# Fitting an antibody to a bacterial four-helix bundle protein

A phenylalanine marks this site on the target, a bacterial four-helix bundle protein. Its ring belongs to a hydrophobic patch bordered by acidic side chains.

Target sequence: MKLDEFGALIKANELFDLVVEDILALERSFGIRRLADQQVGTADFIAANIEEGYGRGSQRVYAQFLIIARGSAQETKGPYGRMKHWFSAEKIEARQSLCDEIIGILTATITTLKSK

Starting antibody Fv: VH: QVQLVQSGAEVKKPGASVKVSCKASGYDLFENYLHWVRQAPGQGLEWMGRIDLDTGKTKYAPRLQDRVTMTRDTSTSTVYMELSSLRSEDTAVYYCARSGNTPLDYWGQGTTVTVSS VL: DVVMTQSPLSLPVTLGQPASISCKSSQSLLFYKNINVLNWFQQRPGQSPRRLIYWGSRRSSGVPDRFSGSGSGTDFTLKISRVEAEDVGVYYCMQSLEPPYTFGQGTRLEIK

Modelled complex:
Amino acid sequence: MKLDEFGALIKANELFDLVVEDILALERSFGIRRLADQQVGTADFIAANIEEGYGRGSQRVYAQFLIIARGSAQETKGPYGRMKHWFSAEKIEARQSLCDEIIGILTATITTLKSK
Amino acid sequence: QVQLVQSGAEVKKPGASVKVSCKASGYDLFENYLHWVRQAPGQGLEWMGRIDLDTGKTKYAPRLQDRVTMTRDTSTSTVYMELSSLRSEDTAVYYCARSGNTPLDYWGQGTTVTVSS
Amino acid sequence: DVVMTQSPLSLPVTLGQPASISCKSSQSLLFYKNINVLNWFQQRPGQSPRRLIYWGSRRSSGVPDRFSGSGSGTDFTLKISRVEAEDVGVYYCMQSLEPPYTFGQGTRLEIK
Repeated sequence: MKLDEFGALIKANELFDLVVEDILALERSFGIRRLADQQVGTADFIAANIEEGYGRGSQRVYAQFLIIARGSAQETKGPYGRMKHWFSAEKIEARQSLCDEIIGILTATITTLKSK
Repeated sequence: QVQLVQSGAEVKKPGASVKVSCKASGYDLFENYLHWVRQAPGQGLEWMGRIDLDTGKTKYAPRLQDRVTMTRDTSTSTVYMELSSLRSEDTAVYYCARSGNTPLDYWGQGTTVTVSS
Repeated sequence: DVVMTQSPLSLPVTLGQPASISCKSSQSLLFYKNINVLNWFQQRPGQSPRRLIYWGSRRSSGVPDRFSGSGSGTDFTLKISRVEAEDVGVYYCMQSLEPPYTFGQGTRLEIK
């Protein structure tokens, strides 16, 4: 499978763009600044770790980077649940659902890679 | 397919108000912002403000905040921009533009508003 | 407000030749790594603006690869590698980092 056809990477790039727009829409307030800044980095790391693992050339190493990417997806998901003062429940649910889709694809792919 | 269809041209006198609509289709309102941008004849582009289609919260350009109001009707997927106390320098084409996953990715066809005595 | 300054304001170009438009901001537009919150729009005669480039260097879907954006911080460039007749119009840069969002003055591209 070519990397640019991998569903987890496609969704991770989509999530990153959504996170960037969400954070750009926030006024920089004392109460959310640190959390907001970290969110962009955490979302970025999902795609970054998928790409890094793919470039390493072994299935074992690829699986390790996908495990890291899955962790970053969980770290992106969690903070959205604490953003109820800035975003609607519907937007938060949409973002967390996209994280769950990414987690699901990565989990299935990790299982497949480890069974070989 | 994302589409933004705006209401028709308006001719107004100084001191009146104008309300321009922008109807959206082909996307989910809850993940988007709608911006209004205007262009006076022969001039460049001026950002007027945005409305969060999800929450209805607005951010207006300071030069216009005393005169502009943006609202949305989620049941009809329509956004309204109202500009009050019109002056001749408000003569412009008014555009709505969407920010989805990325900024200002789709634009309406424009609505000409002419303010003349 | 963040001031956006474009140059040149008028750009006559021979068909098939490259074109380059400069945009400078009064403040850094760097948000995260190589994400600079600077967008480029094309407005053909009689038409609505169309986004070409967003966040400094990302090409919008359906935009030909002869268009590219580059730059970082306060200095940005839109390049057209080979100008075609359909490229005639006005090009605007826009910052969307800090409200009020602001546009450059526009660059009118014309065929010689």

All structures and binding changes here are computational predictions, not observations. Numbering is sequential along each chain. Antibody residues are marked heavy or light, and unmarked residues belong to the target. Each design is built from, and compared with, the best so far, called the reference.

## The light-chain contacts and neighboring heavy loops

Q: What do heavy Pro103Ser, light Tyr32Ala and light Val37Phe do?

A: They are predicted to weaken binding greatly, and no reliable pose emerges. In the reference, light Tyr32 of CDR-L1 lies against Phe16, Val40 and Gly41 and hydrogen-bonds to Asp44. Alanine lacks both ring and hydroxyl, though a bulkier light residue 37 might also crowd Leu24.

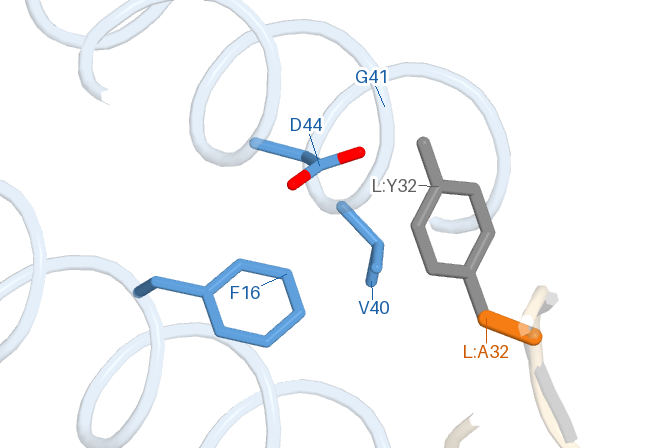
Light Tyr32Ala is overlaid on the reference pose, with the old side chain gray, the new one orange, and target Phe16, Val40, Gly41 and Asp44 blue. Each close-up shows one of several predicted models, with close polar atoms joined by dashes; the description keeps to bonds found in a majority of the models.

Q: How do heavy Asp28Thr, Glu31Asn and Thr55Ile fare?

A: Predicted binding is essentially unchanged. In CDR-H1, heavy residue 31 trades glancing contacts with Lys91, Ala94 and Arg95 for firmer contact with Lys91. Heavy residue 28 stays off the target, and heavy residue 55 loses only a faint touch on Ser88.

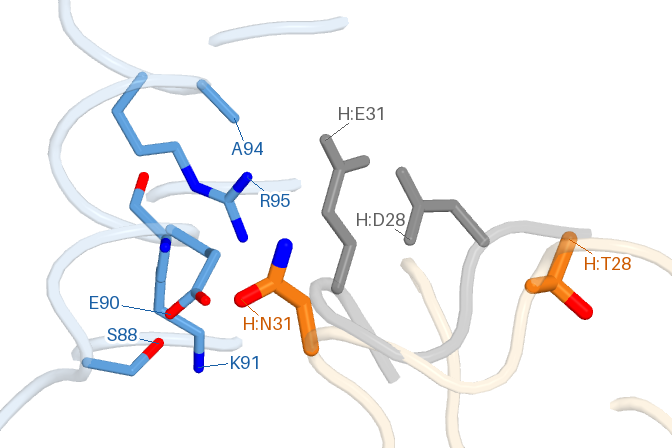
Heavy Glu31Asn and Asp28Thr appear with target Ser88, Glu90, Lys91, Ala94 and Arg95.

Q: What follows from heavy Pro103Ala, light Tyr32Leu and light Trp55Ala?

A: This design is expected to be a much weaker binder, and its placement is uncertain. Two aromatic rings disappear together, including light Trp55 of CDR-L2, which covers Asp17, Val20 and Glu21 in the reference. Either loss could be costly.

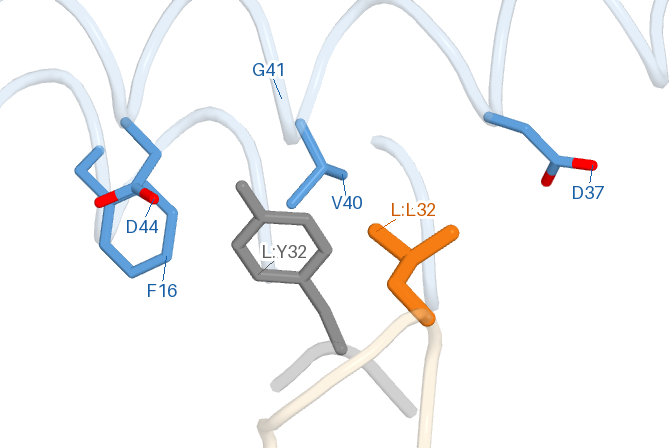
Light Tyr32Leu is overlaid on the reference pose beside target Phe16, Val40, Gly41 and Asp44.

Q: What about heavy Asp52Tyr, heavy Thr102Lys and light Tyr32Arg?

A: The calculation strongly disfavors them and finds no dependable pose. Arginine may suit the hydrophobic patch poorly, while the heavy mutations add bulk near Lys91 and Asp17. Every replacement of light Tyr32 so far accompanies a large setback, although none is tested alone.

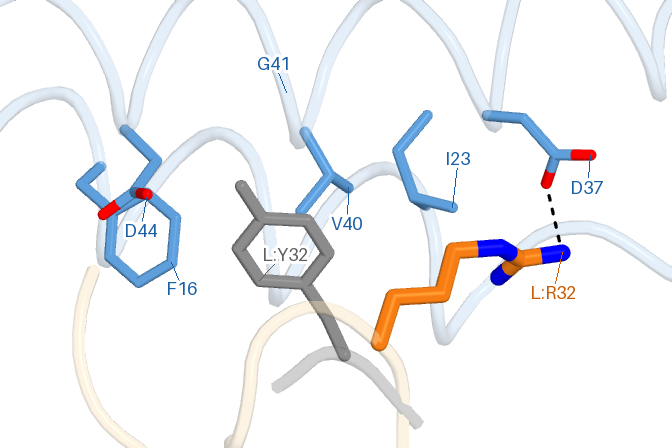
Light Tyr32Arg appears with target Phe16, Ile23, Val40 and Asp44.

## CDR-H3 and its surroundings

Q: What is the effect of heavy Ser99Asp and Asn101Asp?

A: Binding is predicted to weaken sharply, with no trustworthy pose. In the reference, heavy Ser99 grazes Glu21 and heavy Asn101 rests against Leu18. New carboxylates here would plausibly be repelled by Asp17 and Glu21.

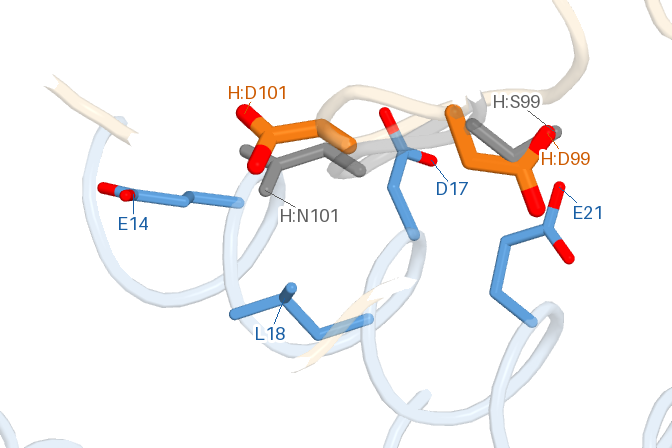
Heavy Asn101Asp and Ser99Asp are overlaid on the reference pose near target Glu14, Asp17, Leu18 and Glu21.

Q: How do heavy Tyr33Leu, heavy Thr102Pro and light Pro99Val fare?

A: They are predicted to strengthen binding greatly, and this design becomes the reference. Heavy Leu33 keeps the contact with Ala25 but gives up a hydrogen bond to Lys91. Heavy residue 102 leaves Asp17 and brushes Glu21, while light Val99 stays off the target. Elsewhere, heavy Asn101 gains contact with Glu21, and light Ile35 with Val20. Changed loop shapes may improve the fit, but no single mutation can take the credit.

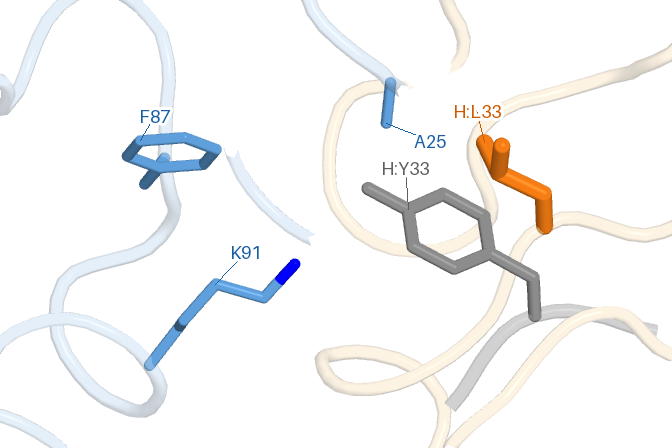
Heavy Tyr33Leu appears with target Ala25, Phe87 and Lys91.

Q: What do heavy Asn101Phe, light Phe31Asp and light Trp55His do?

A: A far weaker binder is expected, and it cannot be placed reliably. Light Phe31 normally nestles among Val20, Ile23, Leu24 and Val40, where burying an aspartate should be costly. The other mutations alter residues that both meet Glu21, and may add to the loss.

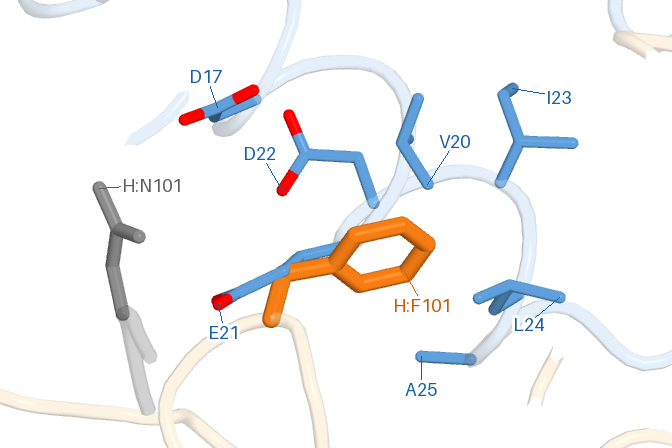
Heavy Asn101Phe is overlaid on the reference pose near target Asp17, Val20, Glu21 and Ala25.

Q: What follows from heavy Lys59Tyr and light Ile35Phe?

A: The pair is strongly disfavored by the calculation, leaving the pose unresolved. Heavy Lys59 only skims Glu27 in this reference, whereas light Ile35 fits against Phe16 and Val20. A phenyl ring may be too large for that space, despite being hydrophobic.

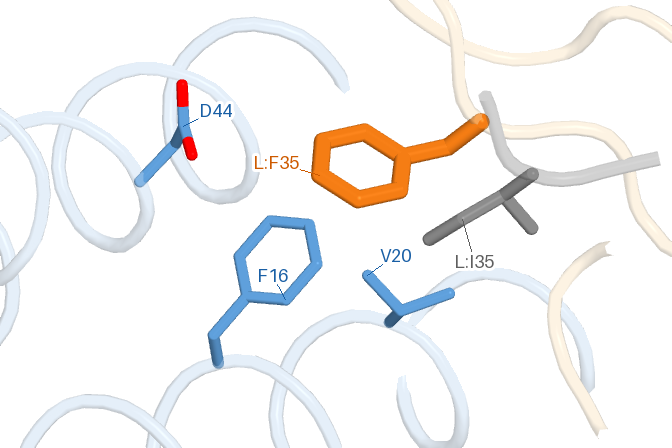
Light Ile35Phe appears with target Phe16, Val20 and Asp44.

Q: What about heavy Leu33Asn, heavy Gly100Arg and light Trp55Ala?

A: These are predicted to weaken binding severely, and no credible pose is found. A polar group replaces the leucine against Ala25, a long side chain replaces the glycine near Glu21, and the ring over Val20 disappears. Any of these could contribute.

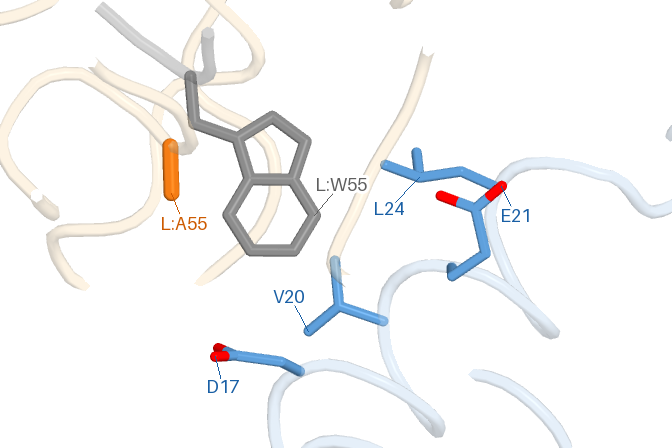
Light Trp55Ala appears with target Asp17, Val20, Glu21 and Leu24.

Q: What is the effect of heavy Pro103Tyr and light Trp55His?

A: The design is expected to be a weaker binder. Light His55 retains Asp17 and Val20, but both mutated positions lose Glu21, and heavy Asn101 no longer rests against it. Light Ile35 also loses Val20. A new hydrogen bond and close contact between light Tyr54 and Asp17 apparently fail to compensate.

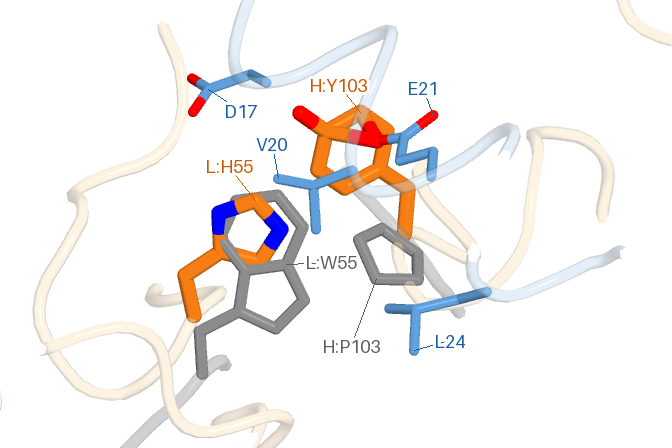
Light Trp55His and heavy Pro103Tyr appear with target Asp17, Val20, Glu21 and Leu24.

Q: How do heavy Pro103Arg and light Leu30Phe fare?

A: The calculation favors them, and both pass into the new reference. Neither new side chain touches the target consistently, and the proline's contact with Glu21 is lost, so contacts do not explain the gain. Longer-range attraction between arginine and the acidic helix is one possibility.

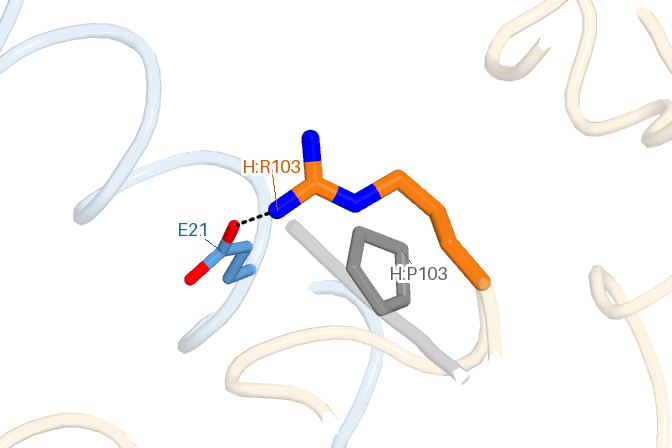
Heavy Pro103Arg appears with target Glu21.

## CDR-H2 and the adjoining heavy loops

Q: What do heavy Asp28Thr, Glu31Asp and Asp52Asn do?

A: Binding is predicted to stay about the same, so the reference stands. None of the new side chains engages the target. Heavy residue 31 no longer holds its negative charge near Glu21, but heavy Asp54 loses its hydrogen bond to Ser88. These effects may be small or may cancel.

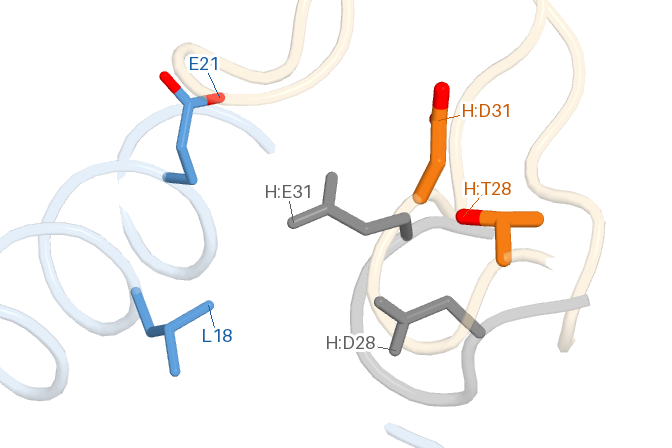
Heavy Glu31Asp and Asp28Thr appear with target Leu18 and Glu21.

Q: What follows from heavy Arg50Gly, Gly100Asp and Asn101Asp?

A: Much weaker binding is predicted, and the antibody shifts position. The hydrogen bond from heavy Arg50 to the Ala25 backbone disappears, as does that from heavy Asp54 to Ser88, although light Trp55 gains Leu24. Neither aspartate keeps its predecessor's slight contact with Glu21. Repulsion is again plausible, but cannot be separated from losing the arginine.

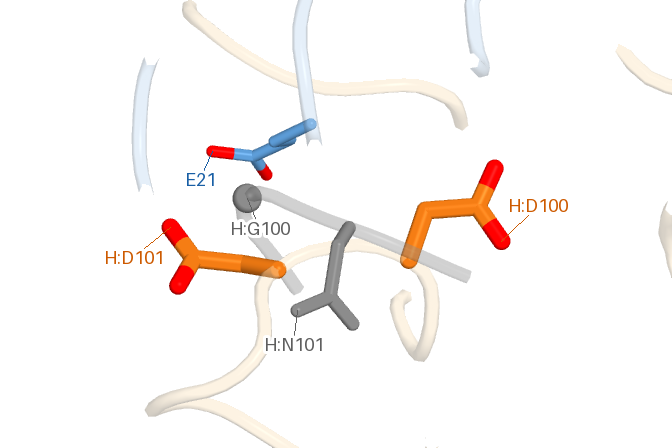
Heavy Asn101Asp and Gly100Asp appear with target Glu21.

Q: What about heavy Thr55Ile, Lys59Tyr and Leu104Asp?

A: This design is expected to be a stronger binder and becomes the reference. Heavy Ile55 lies against the loop of Trp86, Phe87 and Ser88, which threonine hardly reached. Heavy Asp54 gains a hydrogen bond to the Ser88 backbone and contact with Lys91. Heavy Tyr59 leans on Glu27 in place of a salt bridge, and heavy Asp104 makes no lasting contact.

Hydrophobic contact with the loop may help, yet heavy Thr55Ile made none in the earlier neutral design, so context seems to matter. Heavy Lys59Tyr is tolerated here, which casts suspicion on light Ile35Phe in their earlier pairing.

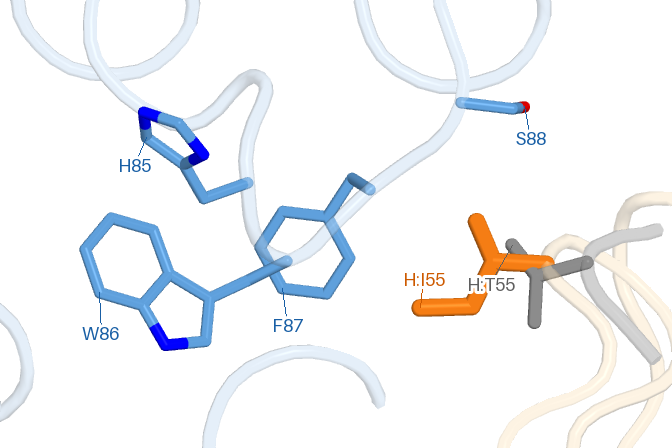
Heavy Thr55Ile appears with target His85, Trp86, Phe87 and Ser88.

## The whole interface

The best design overall: VH: QVQLVQSGAEVKKPGASVKVSCKASGYDLFENLLHWVRQAPGQGLEWMGRIDLDIGKTYYAPRLQDRVTMTRDTSTSTVYMELSSLRSEDTAVYYCARSGNPRDDYWGQGTTVTVSS VL: DVVMTQSPLSLPVTLGQPASISCKSSQSLFFYKNINVLNWFQQRPGQSPRRLIYWGSRRSSGVPDRFSGSGSGTDFTLKISRVEAEDVGVYYCMQSLEVPYTFGQGTRLEIK

It carries heavy Tyr33Leu, Thr55Ile, Lys59Tyr, Thr102Pro, Pro103Arg and Leu104Asp, plus light Leu30Phe and Pro99Val. Its interface is modelled with confidence, and it is predicted to bind far more strongly than the start.

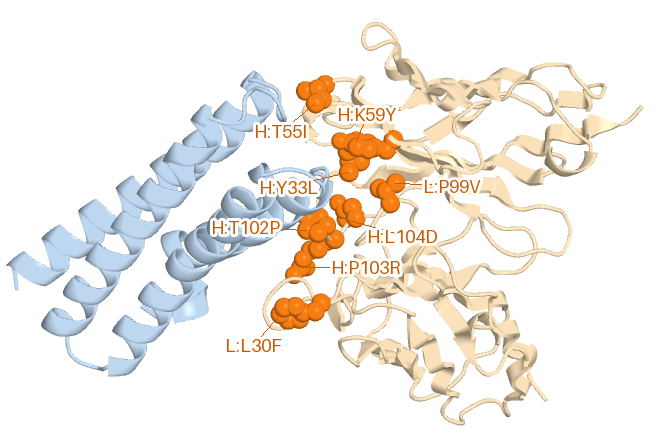
The final complex shows the target in pale blue, the antibody in pale orange, and side chains that differ from the start as orange spheres.

On the light chain, the predictions favor aromatic rings over the hydrophobic patch: light Phe31 among the aliphatic residues, light Tyr32 beside Phe16 with its hydroxyl reaching Asp44, and light Trp55 across Asp17 and Val20. Compact light Ile35 and Val37 fill in beside them, while positive light Lys33 and Arg58 pair with the target's Asp44 and Asp17.

On the heavy chain, they favor heavy Leu33 against Ala25, heavy Arg50 bonding to that residue's backbone, and heavy Pro102 against Asp17 and Glu21. The target's loop suits a hydrogen-bond acceptor at heavy 54 beside a hydrophobic side chain at heavy 55. At the edges, heavy Tyr59 meets Glu27 and heavy Glu31 pairs with Arg95.

The predictions disfavor designs that remove the light-chain rings, enlarge light 35 or 37, or put acidic side chains at heavy 99 to 101, near Glu21. Because the mutations come in groups, each of these preferences remains an inference.